# Substitutions in an antibody Fv against a DUF1488 protein

The target is a DUF1488 domain-containing protein from Gammaproteobacteria. Its site is largely helical, with polar and charged residues alongside a hydrophobic patch.

Target sequence: MEFEDAASWDDKFSGVKFAAKAAGKRYIFAVSRSALIDFFQTADTKEQAFLNFEENRSRFERLATRRVVEEKLPHDDGPIVITYLICIEYQL

Starting Fv: VH: QVQLVQSGAEVKKPGSSVKVSCKASGGTSRMRYAHWVRQAPGQGLEWMGEIDLQSGDTDYNQRFKGRVTITADESTSTAYMELSSLRSEDTAVYYCARSYGPRRSIPILIWGQGTLVTVSS VL: DIVMTQTPLSLSVTPGQPASISCRSSQSLQDDGGETYLHWYLQKPGQSPQLLIYEGFNLLSGVPDRFSGSGSGTDFTLKISRVEAEDVGVYYCMQTFESPITFGQGTKLEIK

Here is the predicted structure of the unmutated complex.
Amino acid sequence: MEFEDAASWDDKFSGVKFAAKAAGKRYIFAVSRSALIDFFQTADTKEQAFLNFEENRSRFERLATRRVVEEKLPHDDGPIVITYLICIEYQL
Amino acid sequence: QVQLVQSGAEVKKPGSSVKVSCKASGGTSRMRYAHWVRQAPGQGLEWMGEIDLQSGDTDYNQRFKGRVTITADESTSTAYMELSSLRSEDTAVYYCARSYGPRRSIPILIWGQGTLVTVSS
Amino acid sequence: DIVMTQTPLSLSVTPGQPASISCRSSQSLQDDGGETYLHWYLQKPGQSPQLLIYEGFNLLSGVPDRFSGSGSGTDFTLKISRVEAEDVGVYYCMQTFESPITFGQGTKLEIK
Repeated sequence: MEFEDAASWDDKFSGVKFAAKAAGKRYIFAVSRSALIDFFQTADTKEQAFLNFEENRSRFERLATRRVVEEKLPHDDGPIVITYLICIEYQL
Repeated sequence: QVQLVQSGAEVKKPGSSVKVSCKASGGTSRMRYAHWVRQAPGQGLEWMGEIDLQSGDTDYNQRFKGRVTITADESTSTAYMELSSLRSEDTAVYYCARSYGPRRSIPILIWGQGTLVTVSS
Repeated sequence: DIVMTQTPLSLSVTPGQPASISCRSSQSLQDDGGETYLHWYLQKPGQSPQLLIYEGFNLLSGVPDRFSGSGSGTDFTLKISRVEAEDVGVYYCMQTFESPITFGQGTKLEIK
């Protein structure tokens, strides 16, 4: 998967969105605030959550790739959500 | 895979106490909270309380305040629930359950098999 | 305490047909940050409850994608697009917004 450099906070979702392309398809991922704060056990702020994502971006990118490949997830059924429980299951 | 195994069924008289155990097997390092939930015959689920397995802090449903005590033994990965001053309406299946910590948005994930406690004269 | 009200309390469905279960809470289950504190469980006959959907909308791994969760604020819905025999049991919504944790009264799903 080829990940786009841009990542942004989505207030309605309460988390970080990022995207990648594979085989001509674009996948959107969303990492929940609880995944970012609780997995890394940091202050519960939007700013700290975003820093947690940026400092660990490669780990989230590997996890996102694994989910798409192993679960055969579609690109067009809304964002692929990465929650706290998903981080535990995939050993982020 | 983590599994929760509870102690066996009990028959108790009104006014007595019961203590149900719940042992976790498998990788337990991620399991922060132990909960107790009961279900009277043919009825819904009722949360009794929880214990933070790392701090020992408890939080009880006030409906049971003064009658329920939840404890844990870290060395054996076992949580306990004791209910005192039993009444016939305490007849129920008692479930232990576990969740990852620390946020309340993280749901109860894993449940024990349940322990039937029957209170009869 | 947050009161959780499920409708219907009983549902009889022909296999292959959709099902919808409503859960209403006495106060919002979403915080200002958009986190959702509503979860759905299935208790199959003779079994312990099992998590299906957490934080409103997320399927637990291994749960079939014919299950979905939707809603906001005080109104949440669990849908099954095509009911199968293995879906029989009692469905509960549960809130973790505040202590004490509370459940809906349950919705019994049966096959016609």

Binder residues are marked heavy or light, and unmarked residues belong to the target. Numbering runs sequentially along each chain, not by an antibody scheme. All structures and binding outcomes are computed predictions of the interface, with no experiment behind them.

In the starting model, heavy Y100 lies against the hydrophobic patch of Y84, L85 and I88, while heavy R103 forms salt bridges with D38 and D44. Light Y54 and light S61 hydrogen-bond to T83 and E89 respectively, and CDR-L1 reaches S14 and S34. Each variant is built on and compared with the incumbent, the best design so far.

## CDR-H3 and the light chain around T83 and L85

As for heavy I106Y + light E35Y + light Y54F + light E55I, the binder is predicted to end up binding far worse. In the incumbent, heavy I106 rests on D38 and Y84, light E35 hydrogen-bonds to the S34 backbone, and light E55 grazes S34 and T83. Phenylalanine at light 54 lacks the hydroxyl needed for a side-chain bond to T83. The variant cannot be placed reliably on the target, and no single substitution can be blamed.

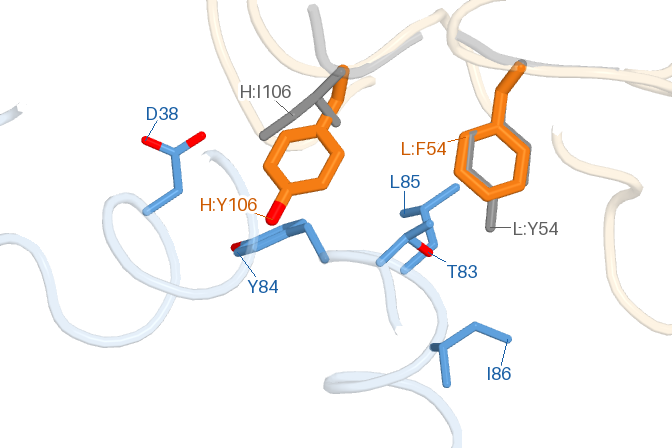
Heavy I106Y and light Y54F are laid onto the earlier pose near D38, T83, Y84 and L85, with old side chains gray, new ones orange and target residues blue. Here and below, any dashes link polar atoms that lie close in one sampled model; the text goes by what most predictions agree on, which may be fewer bonds.

The light N58F variant's modelled grip is about as tight as before. Asparagine contacts T83, and the larger ring extends to F13 and V81 as well. The added contact brings no clear benefit, so the starting design stays.

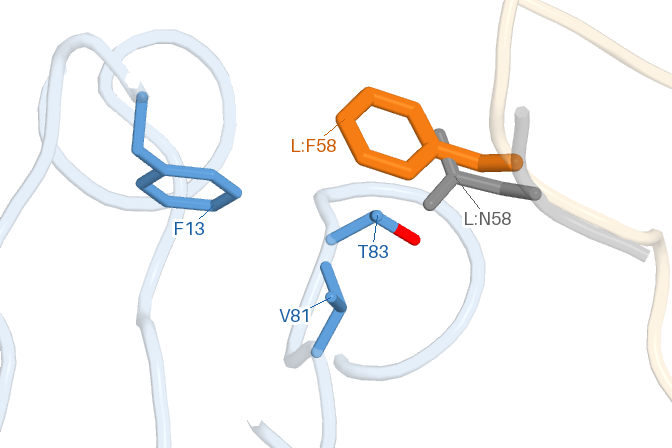
Light N58F is shown with F13, V81 and T83.

After heavy L109G, the binder is expected to show a large loss in affinity. The leucine only brushes L85, yet with glycine no dependable pose emerges. So light a contact hardly explains this; a side chain here may help hold CDR-H3 in shape.

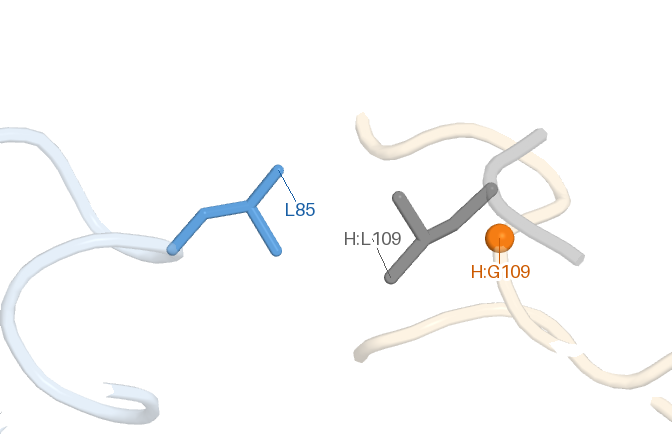
Heavy L109G is shown beside L85.

With light L60F, predicted binding ends up about where it was. The ring settles against L85, which leucine scarcely reaches, but covering more of this hydrophobic residue makes little difference. The substitution is not kept.

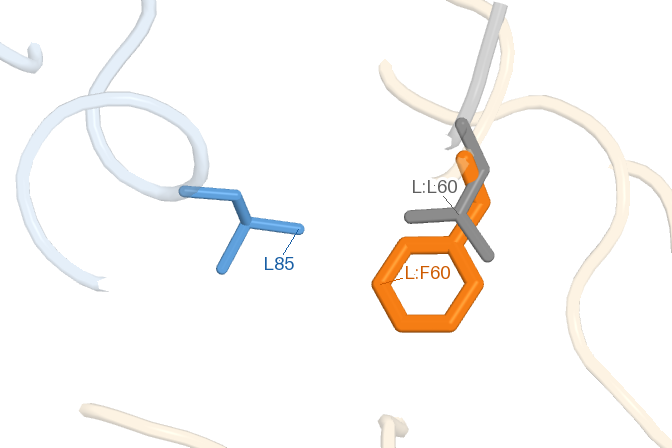
Light L60F is shown beside L85.

## CDR-H1, CDR-L1 and the hydrophobic patch

The heavy M31L + heavy S105T + light G34N + light N58F variant has a tighter predicted grip and becomes the incumbent. Light N34 hydrogen-bonds to the D11 backbone, where glycine only skimmed K12, F13 and S14. Light F58 covers V81 as well as T83. Heavy 31 still has no lasting contact, and heavy T105 grazes D38 in addition to S34.

Elsewhere, light E35 gains a salt bridge with R33 and light E55 a hydrogen bond to S34, while heavy P107 leaves L85. The new polar contacts may account for the gain. Light N58F was neutral alone, and the other substitutions cannot be credited separately.

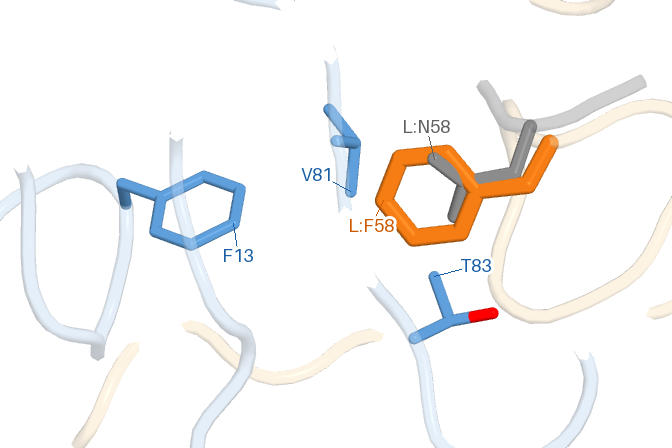
Light N58F is shown among F13, V81 and T83.

After heavy R30Y + heavy Y100M + light G33T + light Y54I, computed affinity falls far below the incumbent's. All these positions had partners: heavy R30 bonded to the F39 backbone, heavy Y100 covered the hydrophobic patch, the light G33 backbone bonded to S14, and light Y54 bonded to T83. The variant has no trustworthy pose, so the damage cannot be apportioned.

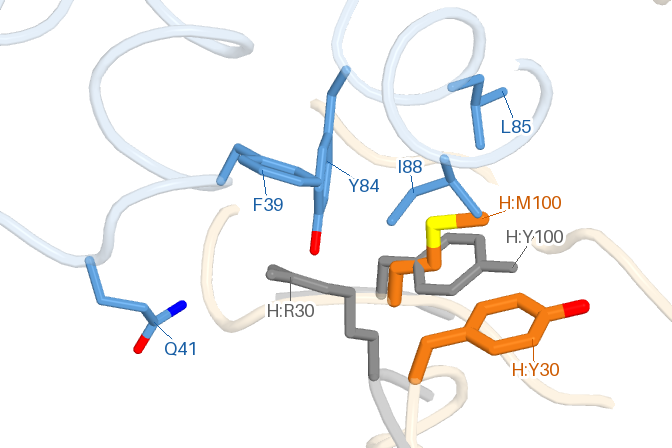
Heavy Y100M and heavy R30Y are shown with F39, Y84, L85 and I88.

As for heavy Y100L, the binder ends up binding far worse in the prediction. Leucine keeps Y84 and L85 but loses I88. The hydrogen bonds from heavy R30 to F39 and light N34 to D11 also disappear, suggesting that tyrosine's broad ring helps seat both chains.

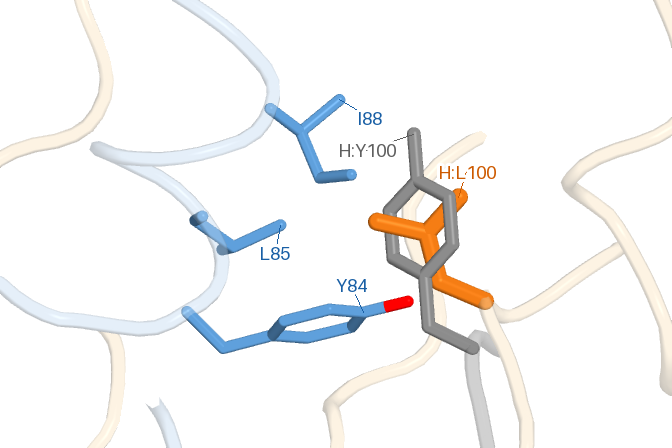
Heavy Y100L is shown against Y84, L85 and I88.

The light N34Y variant's predicted grip is looser than before. Tyrosine lies against K12 and F13 but gives up asparagine's bond to the D11 backbone. Light G33 also loses its bond to S14, and light E35 its salt bridge with R33. The bulky ring probably shifts CDR-L1, at a cost that new contacts, such as light Y54 with I86, do not repay.

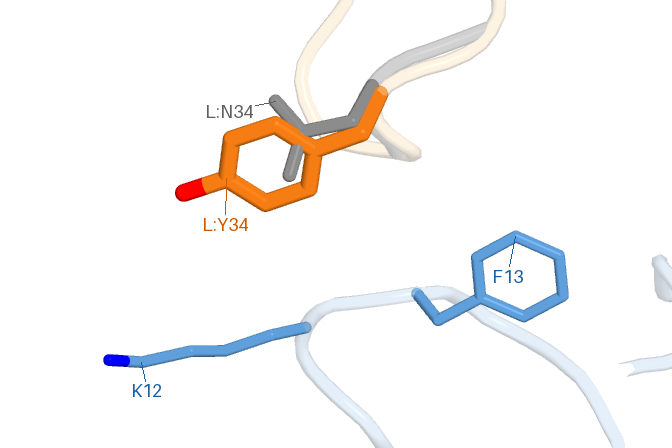
Light N34Y is shown near K12 and F13, with the old binder laid onto the new pose.

After heavy R30F, the binder is expected to lose affinity relative to the incumbent. Arginine rests on F39 and hydrogen-bonds to its backbone, whereas phenylalanine, whose ring cannot donate that bond, sits on I88. The bonds from light N34 to D11 and light E55 to S34 go too. Hydrophobic contact seems a poor exchange for these polar links.

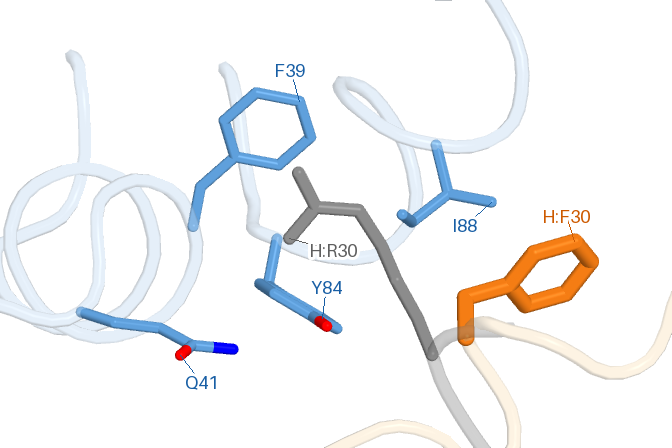
Heavy R30F is shown with F39, Q41, Y84 and I88.

## The base of CDR-H3

With heavy L109T, the binder is predicted to bind better, and the substitution is carried forward. Both side chains only graze L85, so the contacts do not explain the gain. Given the earlier glycine result, a small branched residue may support the loop in a way that glycine cannot.

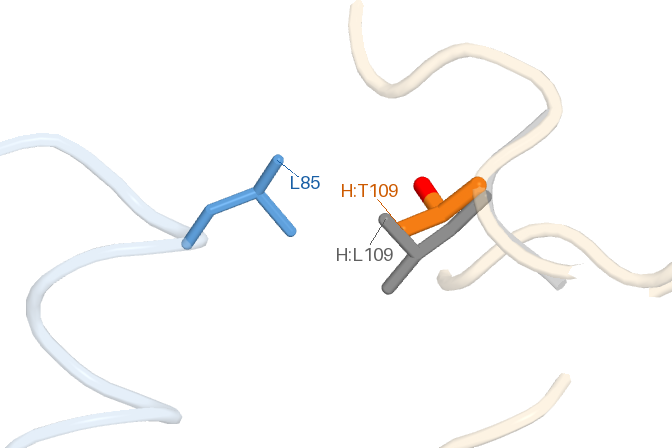
Heavy L109T is shown beside L85.

On this new incumbent, the heavy Y100L variant's modelled grip is again far looser. Tyrosine spans Y84, L85 and I88, while the leucine variant now yields no reliable placement. The repeat suggests that hydrophobicity alone is not enough here, and that tyrosine's reach or shape matters.

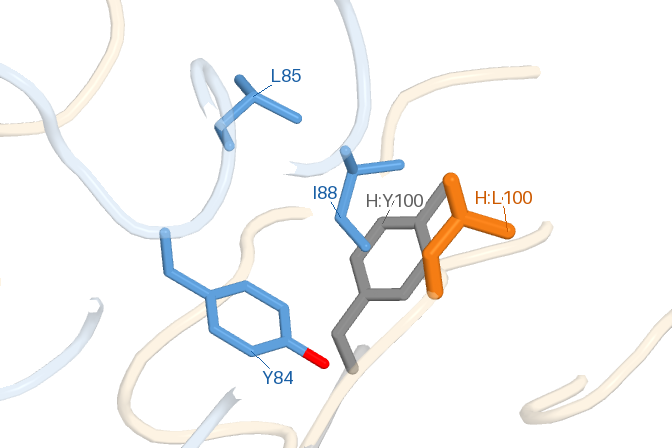
Heavy Y100L is shown with Y84, L85 and I88.

## The loops around R33 and D38

After light G33Y, the binder shows a predicted gain in affinity and becomes the incumbent. The backbone hydrogen bond to S14 survives, and the new ring lies against R33. Aromatic rings pair well with arginine's flat, charged group, so the gain plausibly comes from adding that contact while preserving the old one.

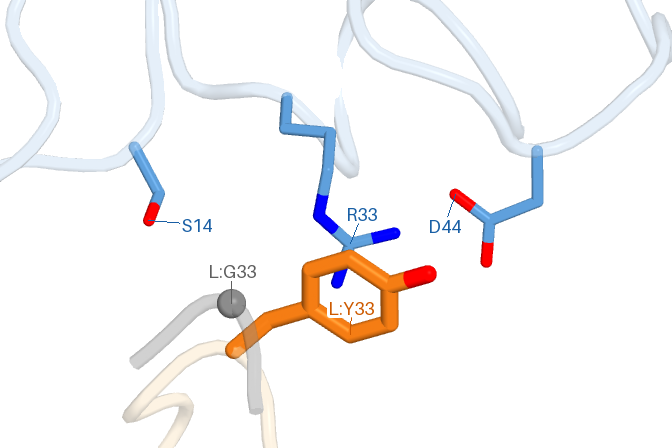
Light G33Y is shown with S14, R33 and D44.

As for heavy P102I, computed binding ends up worse. Proline fits against D38 and Y84, whereas isoleucine hardly reaches D38. Contacts gained elsewhere, including heavy Y100 with Y84 and heavy I106 with D38, do not compensate. Proline's rigid ring may set the turn that presents this loop to the target.

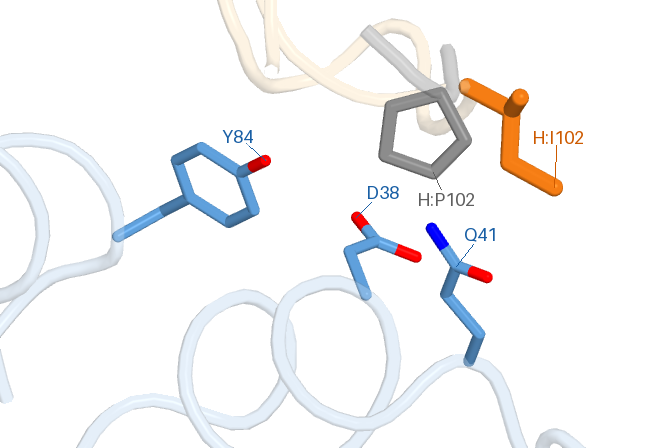
Heavy P102I is shown with D38, Q41 and Y84.

The heavy R103S variant's grip is predicted to be looser. Arginine lies along D38 and forms a salt bridge with it, while short, neutral serine makes only glancing contact. Heavy P102 also loses Y84, although heavy Y100 gains it. The missing charge pair is the likely cause.

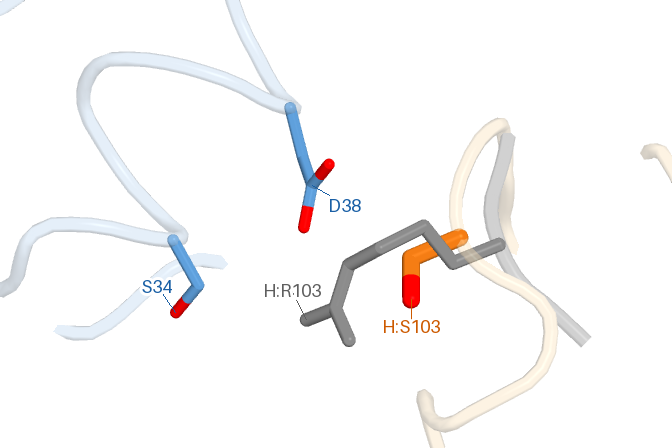
Heavy R103S is shown with S34 and D38.

After heavy R30F + light Y33D + light F58N + light F97L, a large loss in affinity is predicted. Heavy F30 still meets F39 and I88 but lacks the backbone hydrogen bond. Light D33 keeps neither S14 nor R33, light N58 only brushes V81 and T83, and light E35 loses its salt bridge with R33. Light 97 has no stable contact before or after. Heavy R30F was unfavorable alone, but its share of this loss is unknown.

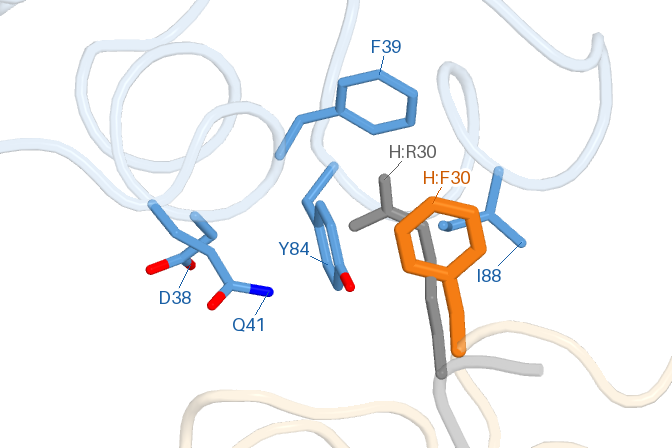
Heavy R30F is shown with D38, F39, Q41, Y84 and I88.

With heavy R103T, the binder ends up binding far worse in the model. Like serine, threonine loses the salt bridge and scarcely reaches D38, which supports a need for a long, positive side chain. The contacts do not explain why threonine costs more.

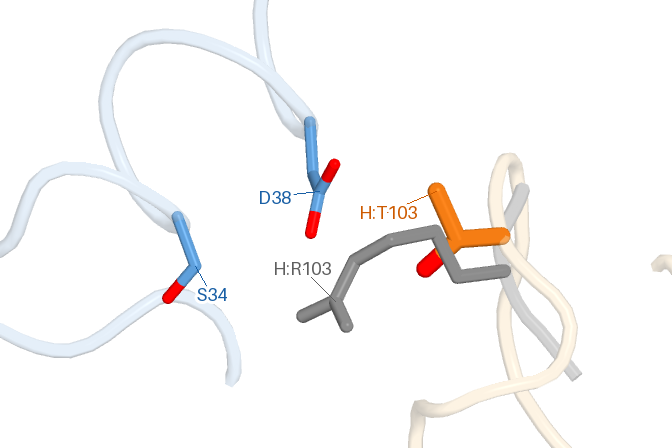
Heavy R103T is shown with S34 and D38.

The heavy I106G variant's predicted grip is tighter, and the substitution is kept. Isoleucine rested on Y84, while glycine has no persistent target contact. However, heavy T109 now sits against L85, and light N34 hydrogen-bonds to the K12 backbone. Removing bulk, or freeing the backbone, may let the loops settle more favorably.

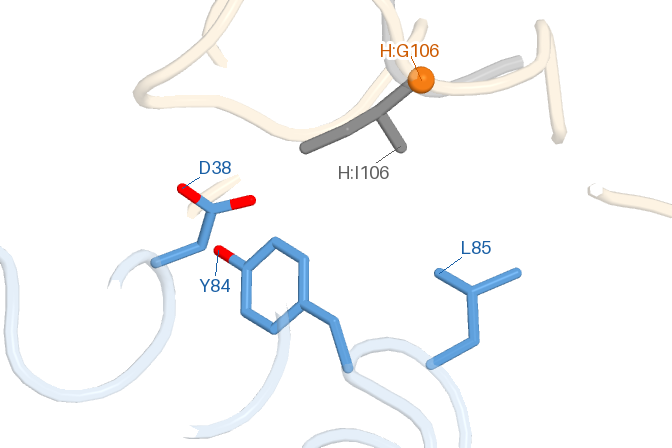
Heavy I106G is shown with D38, Y84 and L85.

## The whole interface

The best design overall carries heavy M31L + heavy S105T + heavy I106G + heavy L109T + light G33Y + light G34N + light N58F. It is predicted to bind far better than the start, and its interface is modelled with confidence.

Final Fv: VH: QVQLVQSGAEVKKPGSSVKVSCKASGGTSRLRYAHWVRQAPGQGLEWMGEIDLQSGDTDYNQRFKGRVTITADESTSTAYMELSSLRSEDTAVYYCARSYGPRRTGPITIWGQGTLVTVSS VL: DIVMTQTPLSLSVTPGQPASISCRSSQSLQDDYNETYLHWYLQKPGQSPQLLIYEGFFLLSGVPDRFSGSGSGTDFTLKISRVEAEDVGVYYCMQTFESPITFGQGTKLEIK

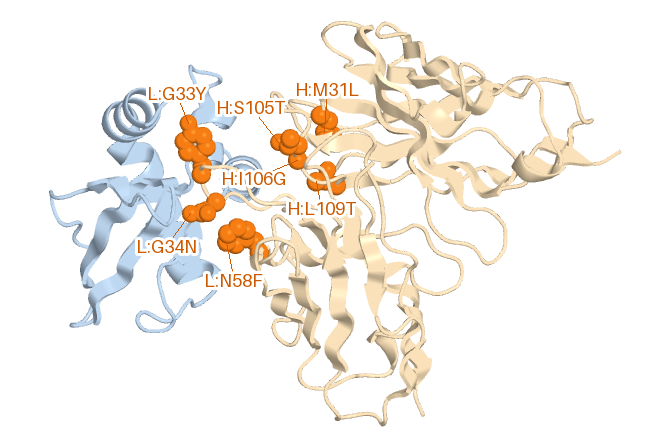
The final complex is shown with the target pale blue, the binder pale orange and the side chains that differ from the start as orange spheres.

On the heavy chain, the predictions favor tyrosine at 100 over L85 and I88, proline at 102 against D38, and arginine at 103 for the D38 salt bridge. Within that stretch, the heavy G101 backbone bonds to Y84. Arginine is also favored at heavy 30, where it bonds to the F39 backbone. Smaller residues suit other parts of CDR-H3: glycine at heavy 106 and threonine at heavy 109.

On the light chain, they favor tyrosine at 33 against S14 and R33, and compact, polar asparagine at 34 near the backbone of D11 and K12. In the final model, acidic light D31 and light E35 pair with R33, light Y54 bonds to T83, and light S61 bonds to E89, though none is tested alone. Light F58 covers V81 and T83 without a demonstrated benefit of its own.

The predictions argue against leucine at heavy 100, isoleucine at heavy 102, short neutral residues at heavy 103 and glycine at heavy 109. They also disfavor aromatic rings that replace hydrogen bonds to the target's backbone, as at heavy 30 and light 34. Extra hydrophobic contact alone, as at light 58 or light 60, leaves predicted binding about the same.